# Fitting an antibody Fv to a helical face of GreAB

This site on the transcription elongation factor GreAB from Ectothiorhodospiraceae posed a problem of mixed chemistry. Its helices displayed leucines and alanines among polar and charged residues, so a binder had to cover nonpolar surface without stranding groups that need hydrogen bonds.

Target: MTLESFAPLSRFDVARLESVLSRYAEGSARASHLLELANRIHTGDHADPVVMPRDVVTMNSTVILTNVAAGRQFRCTLVFPHAADSSTGAVSVLAPLGAALLGTRVGNTFEVAIPSGSCKYRVDELVFQPEAVRRYDL

Starting Fv: VH: QVQLKESGPGLVAPSQSLSITCTVSGLSHKRYIMNWVRQPPGKGLEWLGMIYGKELIFYNSTLKSRLSISKDNSKSQIFLKMNSLQTIDDARYYCVRFHPFRKGLLYWGQGTLVTVSA VL: QAVVTQESALTTSPGETVTLTCRSSTGAITEDDYVNWVQEKPDHLFTGLIGARDVRAPGVPARFSGSLIGDKAALTITGAQTEDEAIYFCALPSISYMVFGGGTKLTVL

Backbone model:
């Protein structure tokens, strides 16, 4: 993750994510990915949902990713924790992959910490972005 | 170069309030994560609390009822207020910047000594 | 609340390799933790040495290295120098707290 790699986040997403992080922060994880997420939410740029760039992964976006080492594509939807479901590809924003995915642009690569080191992913396609279809309530 | 400088009252009477200011200089006016840490004489380090750039604040759970952390972005200052001081609050107080984009490196101020005595 | 445990004191000699350790009461320290190492020198001078388990701060000599050993974090000084005599703290940051170890006094004789 670099300072120049992240697009602005939607103000609507930021507001909801602050609430989520506050609930999960009390007496909870040392996880570096949550520290990085909290930093991006609170120190990065924010934009109104109406003017969000259309190539940015936002909450409830569906993307196609490539695991760079494996060369394998897969689909996932970035969701809030209560909607997470591995059987449907719904990845929690609090999981390592979800936290790193938020705010990336199509074409970006990013790394996710795993027990054996790191795993690199590329954002191949943003199949659904709520803001692009004026779903400002998602 | 980013520099952190703590400024405090030095001496505080028992049961009174402490106010310490951390002044940040050399920063290109970016948001940051700031911590307050103290070291009592001859002892280890105790984390007091932290503030994220948009005023999300967390406190040491055992001290939470006595602490208040705030900031003034226009002056590049972070404040620590602590109420009901007793001699157990004698310590050197530090502001400490956590830099998640530089792999979580900690950047320390020089600290300010606070003594609670009659 | 987590308790972070370090050796209280270690003694080494110039040129020797010494390893300081850091463990958490709430579980193993893993690759997903931001483990920091901090050096305290007289007079209450604190310097961040290592971030993210193994990343040296700018200007920190290459003889300092961070790693994981089993379920603990470790700071290794390869070829200790007399100026390395100091107190070393590990820190475990989280999104809502930071916990410091008790500190290890390193003596270089």
């Amino acid at each position: 993750m670099t300072l120049e790699s992240f697009a602005p986040l939607s103000r609507f997403d930021v507001a909801r994510l602050e609430s989520v992080l506050s609930r999960y922060a009390e007496g909870s994880a040392r996880a570096s990915h949550l520290l990085e997420l909290a930093n991006r939410i609170h120190t990065g740029d924010h934009a109104d949902p109406v003017v969000m760039p259309r190539d940015v992964v936002t909450m409830n976006s569906t993307v196609i990713l490539t695991n760079v080492a494996a060369g394998r594509q897969f689909r996932c939807t970035l969701v809030f924790p209560h909607a997470a479901d591995s059987s449907t590809g719904a990845v929690s924003v609090l999981a390592p992959l979800g936290a790193a995915l938020l705010g990336t642009r199509v074409g970006n690569t990013f790394e996710v910490a795993i027990p054996s080191g790191s795993c690199k992913y590329r954002v191949d396609e943003l199949v659904f972005q709520p803001e692009a279809v004026r779903r400002y309530d998602l | 170069q980013v520099q952190l400088k703590e400024s405090g009252p030095g001496l505080v009477a028992p049961s009174q309030s402490l106010s310490i200011t951390c002044t940040v200089s050399g920063l290109s006016h970016k948001r940051y994560i700031m911590n307050w840490v103290r070291q009592p004489p001859g002892k280890g380090l105790e984390w007091l609390g932290m503030i994220y750039g948009k005023e999300l604040i967390f406190y040491n759970s055992t001290l939470k009822s006595r602490l208040s952390i705030s900031k003034d972005n226009s002056k590049s200052q972070i404040f620590l207020k602590m109420n009901s001081l007793q001699t157990i609050d004698d310590a050197r107080y530090y502001c400490v910047r956590f830099h998640p984009f530089r792999k979580g490196l900690l950047y320390w101020g020089q600290g300010t000594l606070v003594t609670v005595s009659a | 609340q987590a308790v972070v445990t370090q050796e209280s004191a270690l003694t080494t000699s110039p040129g020797e390799t010494v390893t300081l350790t850091c463990r958490s009461s709430t579980g193993a320290i893993t690759e997903d933790d931001y483990v920091n190492w901090v050096q305290e020198k007289p007079d209450h001078l604190f310097t961040g040495l290592i971030g993210a388990r193994d990343v040296r701060a700018p200007g920190v000599p290459a003889r300092f290295s961070g790693s994981l050993i089993g379920d603990k974090a470790a700071l290794t000084i390869t070829g200790a120098q007399t100026e390395d005599e100091a107190i070393y703290f590990c820190a475990l940051p989280s999104i809502s707290y930071m916990v410091f170890g008790g500190g290890t006094k390193l003596t270089v004789l």

Every structure and outcome described here was computed, and none was measured. The prefixes H: and L: mark the binder's heavy and light chains, each numbered sequentially, and target residues have no prefix. Each mutant was made from and compared with the best design so far, called the template.

## H:F101Y

H:F101Y left the modelled interface about the same. In CDR-H3, phenylalanine had touched L3 and N39. Tyrosine kept the target's L3 and exchanged N39 for F6, apparently an even trade.

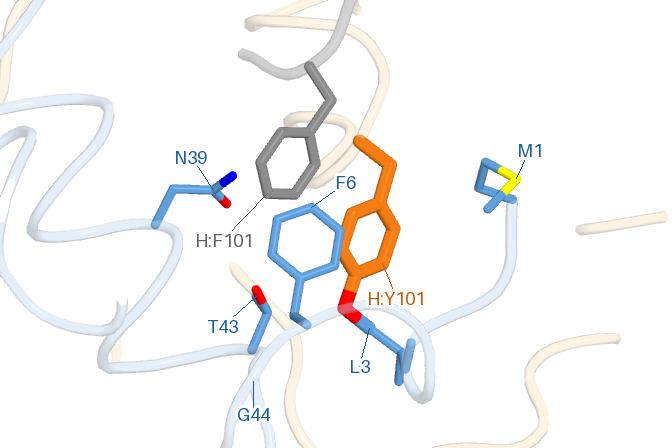
H:F101Y near the target's L3, F6 and N39, with the old side chain gray, the new one orange and target residues blue. Only one of the repeated predictions is pictured each time, with dashes for its possible hydrogen bonds; the discussion ignores those that don't recur across predictions.

## L:I95P

With L:I95P, the modelled interface deteriorated. This CDR-L3 isoleucine had covered the nonpolar patch of A25, L34 and A38. The mutant could not be placed reliably, but proline's shorter reach and constrained backbone were plausible causes.

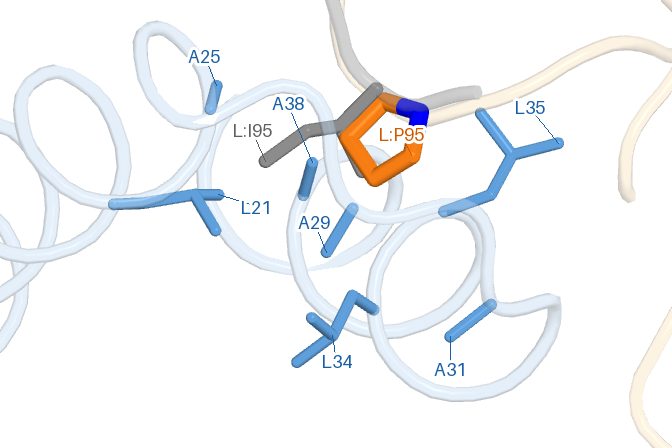
L:I95P beside A25, L34 and A38.

## L:G27L

The swap L:G27L made little difference to the modelled interface. Like glycine, leucine at this CDR-L1 position only grazed R30. Elsewhere, H:L56 reached L21 and H:F58 reached E26, perhaps offsetting lost hydrogen bonds to R30 and S32.

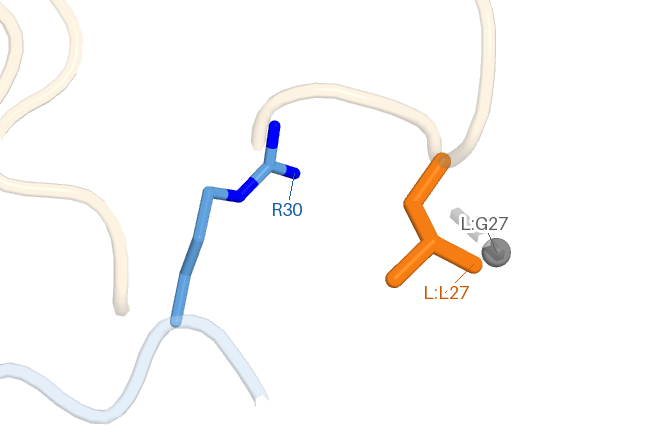
L:G27L beside R30.

## H:Y52L and L:S94D

Pairing H:Y52L with L:S94D made the modelled interface deteriorate. The CDR-H2 tyrosine had rested against A38 and H42, while the CDR-L3 serine hydrogen-bonded to the backbone of A29. No dependable pose emerged, and either losing the ring or putting a carboxylate beside that backbone could have been responsible.

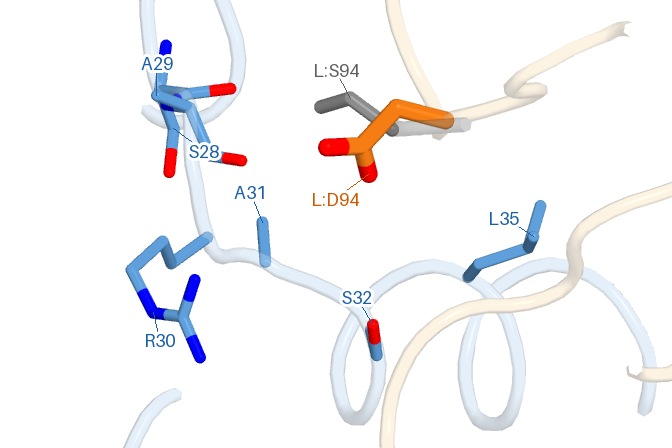
L:S94D near S28, A29 and R30.

## L:S94K

The modelled interface deteriorated with L:S94K alone. The mutant's placement was uncertain, leaving its contacts unknown. A long, charged lysine probably could not reproduce serine's close hydrogen bond to the A29 backbone.

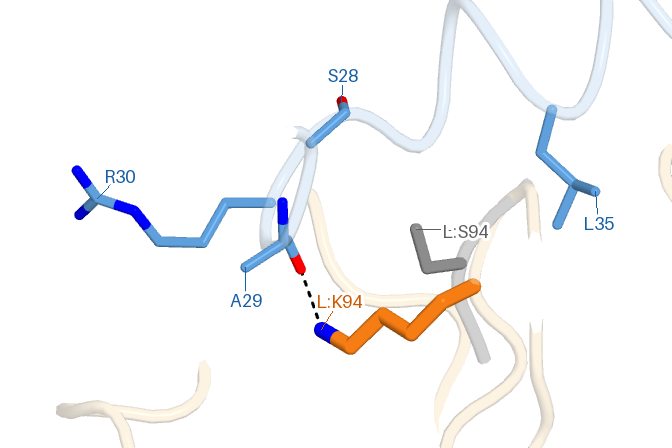
L:S94K near S28, A29, R30 and L35.

## H:Y52F

After H:Y52F, the modelled interface held steady. Phenylalanine retained A38 and H42 and added L35, suggesting that the tyrosine hydroxyl was dispensable.

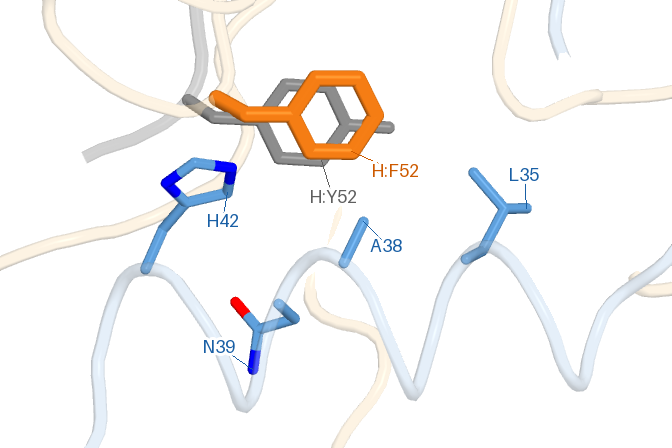
H:Y52F among L35, A38, N39 and H42.

## H:K54Y and L:S96W

Together, H:K54Y and L:S96W left the modelled interface essentially level. The CDR-H2 lysine had only brushed H42, and tyrosine found no lasting partner. In CDR-L3, tryptophan gave up serine's hydrogen bond to the A25 backbone and lay against Y24, E26 and A29. L:I95 shifted from A25 to A29 and H:F58 lost A25, so contact seemed mainly to have been redistributed.

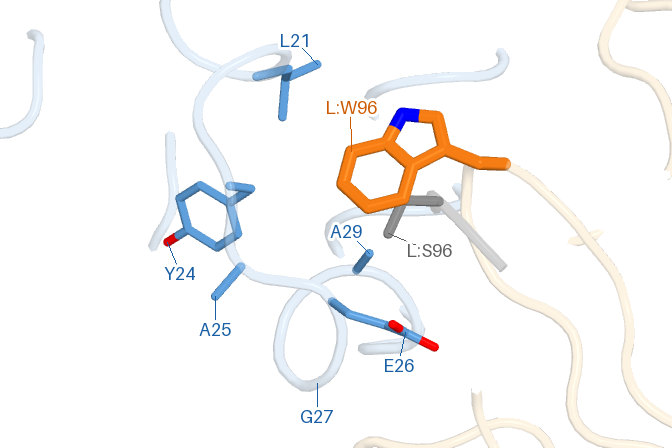
L:S96W near Y24, A25, E26 and A29.

## H:Y52N and H:F58L

The swaps H:Y52N and H:F58L caused the modelled interface to deteriorate sharply. They removed CDR-H2 rings that had covered A38 and H42, and A25, respectively. The mutant had no trustworthy pose. Lost aromatic surface was a likely cause, though neither swap was isolated.

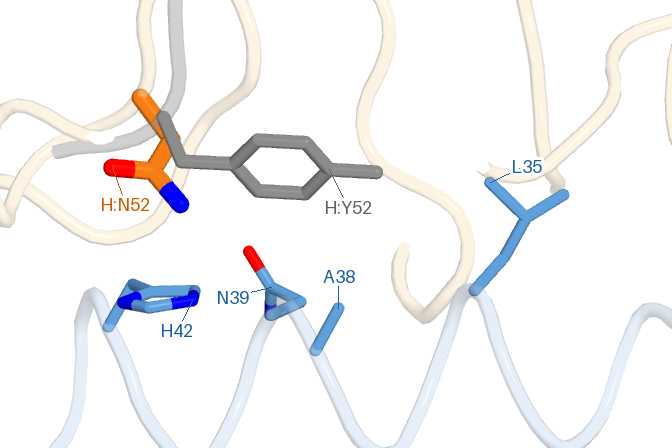
H:Y52N, laid onto the template's pose, near L35, A38 and H42.

## L:A28V and L:S96N

The modelled interface was no better or worse for L:A28V and L:S96N. Asparagine preserved serine's hydrogen bond to the A25 backbone. In CDR-L1, valine lost the backbone hydrogen bond that alanine had made to R30, while L:Y97 gained contact with S28. The starting design remained the template.

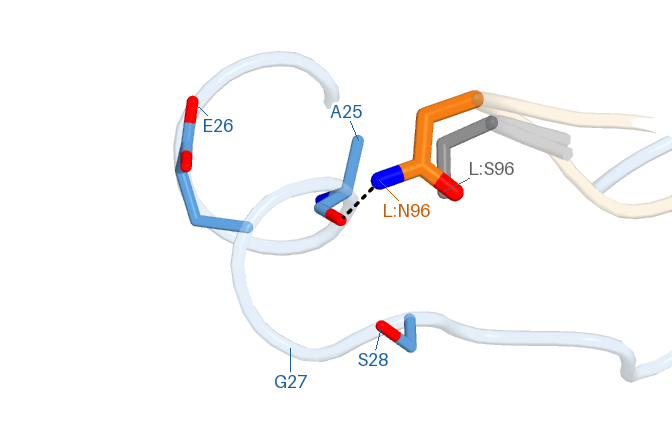
L:S96N beside A25, E26, G27 and S28.

## H:P100N and L:L92T

Combining H:P100N and L:L92T improved the modelled interface, and this mutant became the template. In CDR-H3, asparagine kept proline's contact with N39 and added a hydrogen bond to T43, which a proline side chain cannot make. In CDR-L3, threonine touched R30 as leucine had. CDR-L1 also gained contact with I114 and P115, while losing a hydrogen bond to the target's H33. The T43 bond offered a plausible explanation, but the gain belonged to the pair.

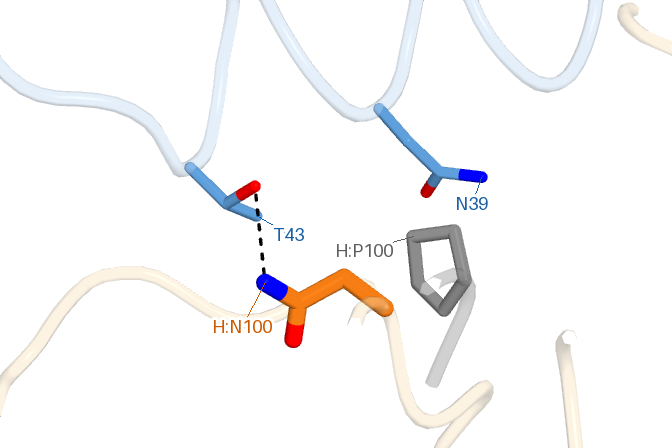
H:P100N beside N39 and T43, with the old binder laid onto the new pose.

## H:Y52F and L:D32S

The modelled interface improved with H:Y52F and L:D32S, and both were carried forward. H:F52 added contact with L35 and a backbone hydrogen bond to H42. In CDR-L1, serine kept aspartate's backbone hydrogen bond to S32 and its contacts with A113, I114 and P115. Removing a charge beside those nonpolar residues may have helped. H:Y52F alone had been neutral, but on a different template, so the credit remained uncertain.

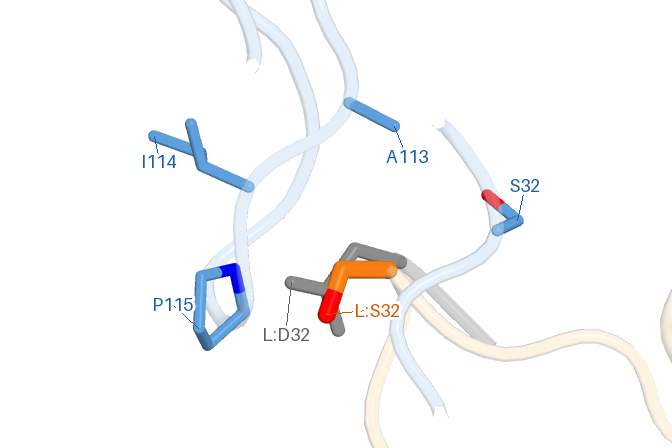
L:D32S near the target's S32, A113, I114 and P115.

## H:Y32W and H:K103S

Introducing H:Y32W and H:K103S made the modelled interface deteriorate. The CDR-H1 tyrosine had skimmed H42 and the CDR-H3 lysine had skimmed M1, and neither replacement held a steady contact. Other CDR-H3 residues gained contact with E36 and N39, so the contacts did not readily explain the decline.

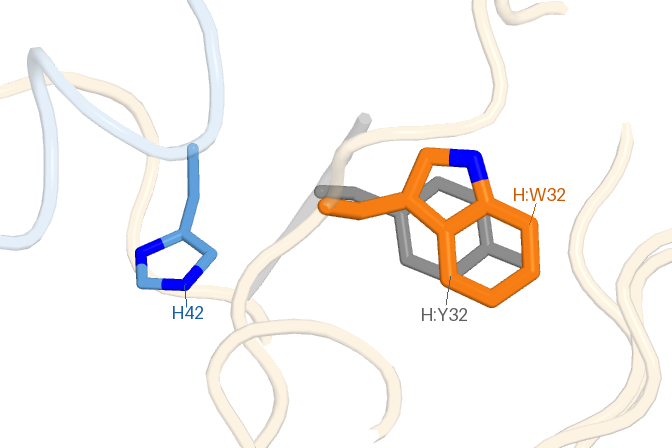
H:Y32W near H42.

## H:F52L and L:T30F

With H:F52L and L:T30F, the modelled interface deteriorated severely. Leucine kept the backbone hydrogen bond to H42 but lost the ring's packing against L35, A38 and H42. The new CDR-L1 phenylalanine touched P115 as threonine had, while L:S32 lost that contact and L:S24 lost its hydrogen bond to R30. The result fitted a preference for a ring at H:52, although added bulk at L:30 may also have hurt.

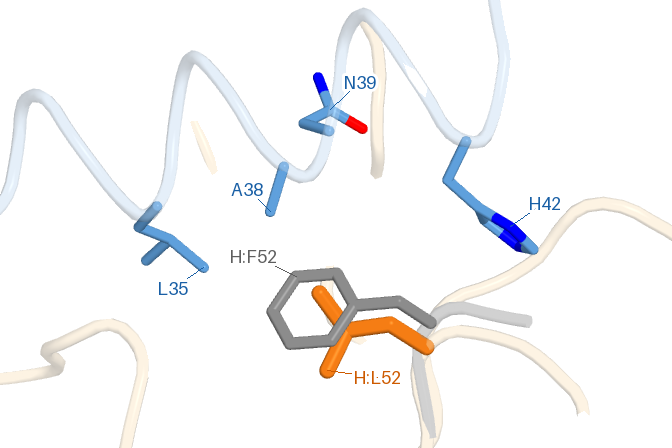
H:F52L among L35, A38, N39 and H42.

## H:L56V and L:S32T

The modelled interface deteriorated in the mutant carrying H:L56V and L:S32T. In CDR-H2, leucine had reached L21 and S22, whereas the shorter valine met only H42, and nearby H:F52 lost L35 and A38. Threonine kept serine's contacts and added a hydrogen bond between its backbone and that of S32. This pointed to valine as the likelier cause without proving it.

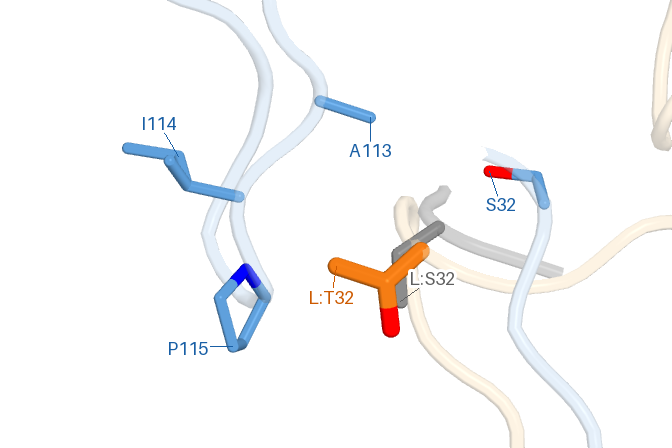
L:S32T near the target's S32, A113, I114 and P115.

## H:L56F

On its own, H:L56F improved the modelled interface and joined the template. Phenylalanine retained L21 and S22 and extended to E18 and H42, its broad ring apparently bridging the helices. H:N100 hydrogen-bonded to T43 and H:F101 gained S5 and T43, although H:F52 and H:K71 lost hydrogen bonds to H42.

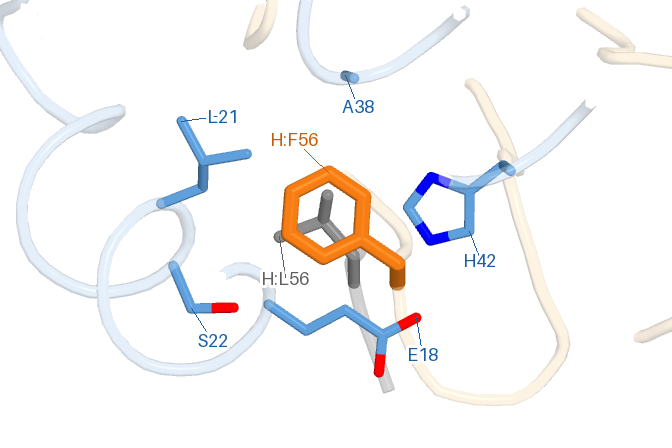
H:L56F among E18, L21, S22 and H42.

## H:K54S and H:F101Y

When H:K54S accompanied H:F101Y, the modelled interface deteriorated. Neither residue at H:54 engaged the target steadily. H:F101 had touched E4, S5, F6 and T43, but tyrosine kept only F6, and H:N100 lost its backbone hydrogen bond to N39. The hydroxyl tolerated in the starting design may have fitted the altered CDR-H3 less well, though an effect of removing the lysine could not be excluded.

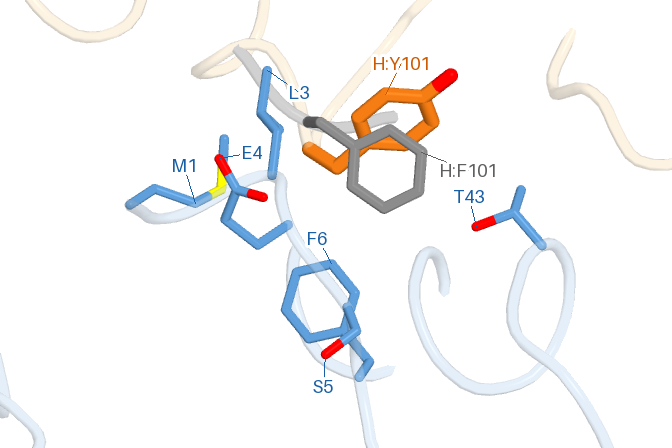
H:F101Y near E4, S5, F6 and T43.

## L:T92L and L:I95V

The reversion L:T92L, together with L:I95V, made the modelled interface deteriorate greatly. Leucine rested against R30, which threonine now only grazed. Valine kept A25 and L34 and gained L35 but lost L21 and A38, while H:N100 lost its hydrogen bonds to N39 and T43. Either CDR-L3 swap might have shifted the binder enough to disturb the heavy chain's fit.

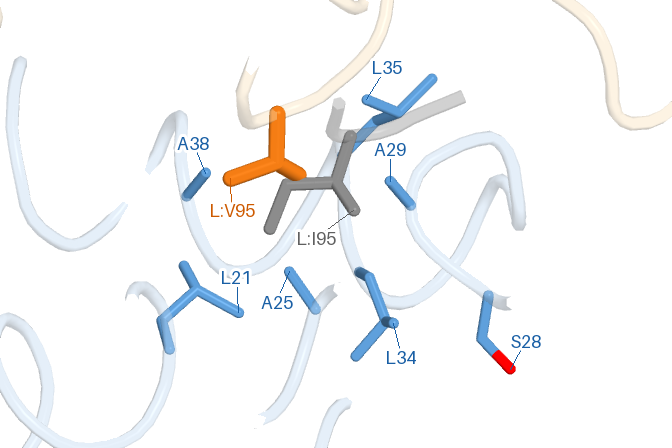
L:I95V among L21, A25, L34, L35 and A38.

## What the predictions favored

The best design carried H:Y52F, H:L56F, H:P100N, L:D32S and L:L92T. Its modelled interface was greatly improved over the start and was predicted with confidence.

Final Fv: VH: QVQLKESGPGLVAPSQSLSITCTVSGLSHKRYIMNWVRQPPGKGLEWLGMIFGKEFIFYNSTLKSRLSISKDNSKSQIFLKMNSLQTIDDARYYCVRFHNFRKGLLYWGQGTLVTVSA VL: QAVVTQESALTTSPGETVTLTCRSSTGAITESDYVNWVQEKPDHLFTGLIGARDVRAPGVPARFSGSLIGDKAALTITGAQTEDEAIYFCATPSISYMVFGGGTKLTVL

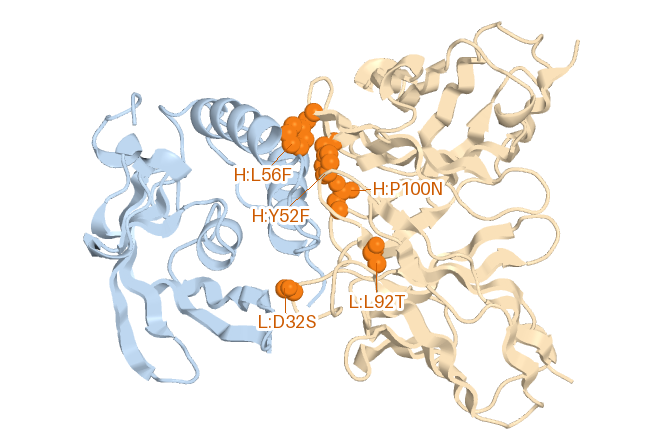
The final complex, with the target pale blue, the binder pale orange and side chains that differ from the start as orange spheres.

Over the helices, the predictions favored nonpolar side chains with enough reach: H:F52 against L35, A38 and H42, H:F56 spanning L21 to H42, and L:I95 against L21, A25, L34 and A38. H:F58 and H:F98 extended that cover, and H:F101 met the target's N-terminal loop. Of the retained swaps, only H:L56F showed a benefit alone.

Around this core, they favored compact, neutral polar residues: H:N100 at N39 and T43, L:S94 at the A29 backbone, and L:S32 beside I114 and P115. The salt bridges from L:D33 to R30 and H:R31 to D45, and the hydrogen bond from L:Y34 to E36, served the charged rim, though those binder residues were never varied. L:27, L:28 and L:96 tolerated the larger side chains tried, without gain.

The predictions argued directly against proline at L:95 and lysine at L:94. Paired swaps warned, less certainly, against removing the rings at H:52 and H:58, shortening H:56 or L:95, placing aspartate at L:94, and introducing tyrosine at H:101 in the final background.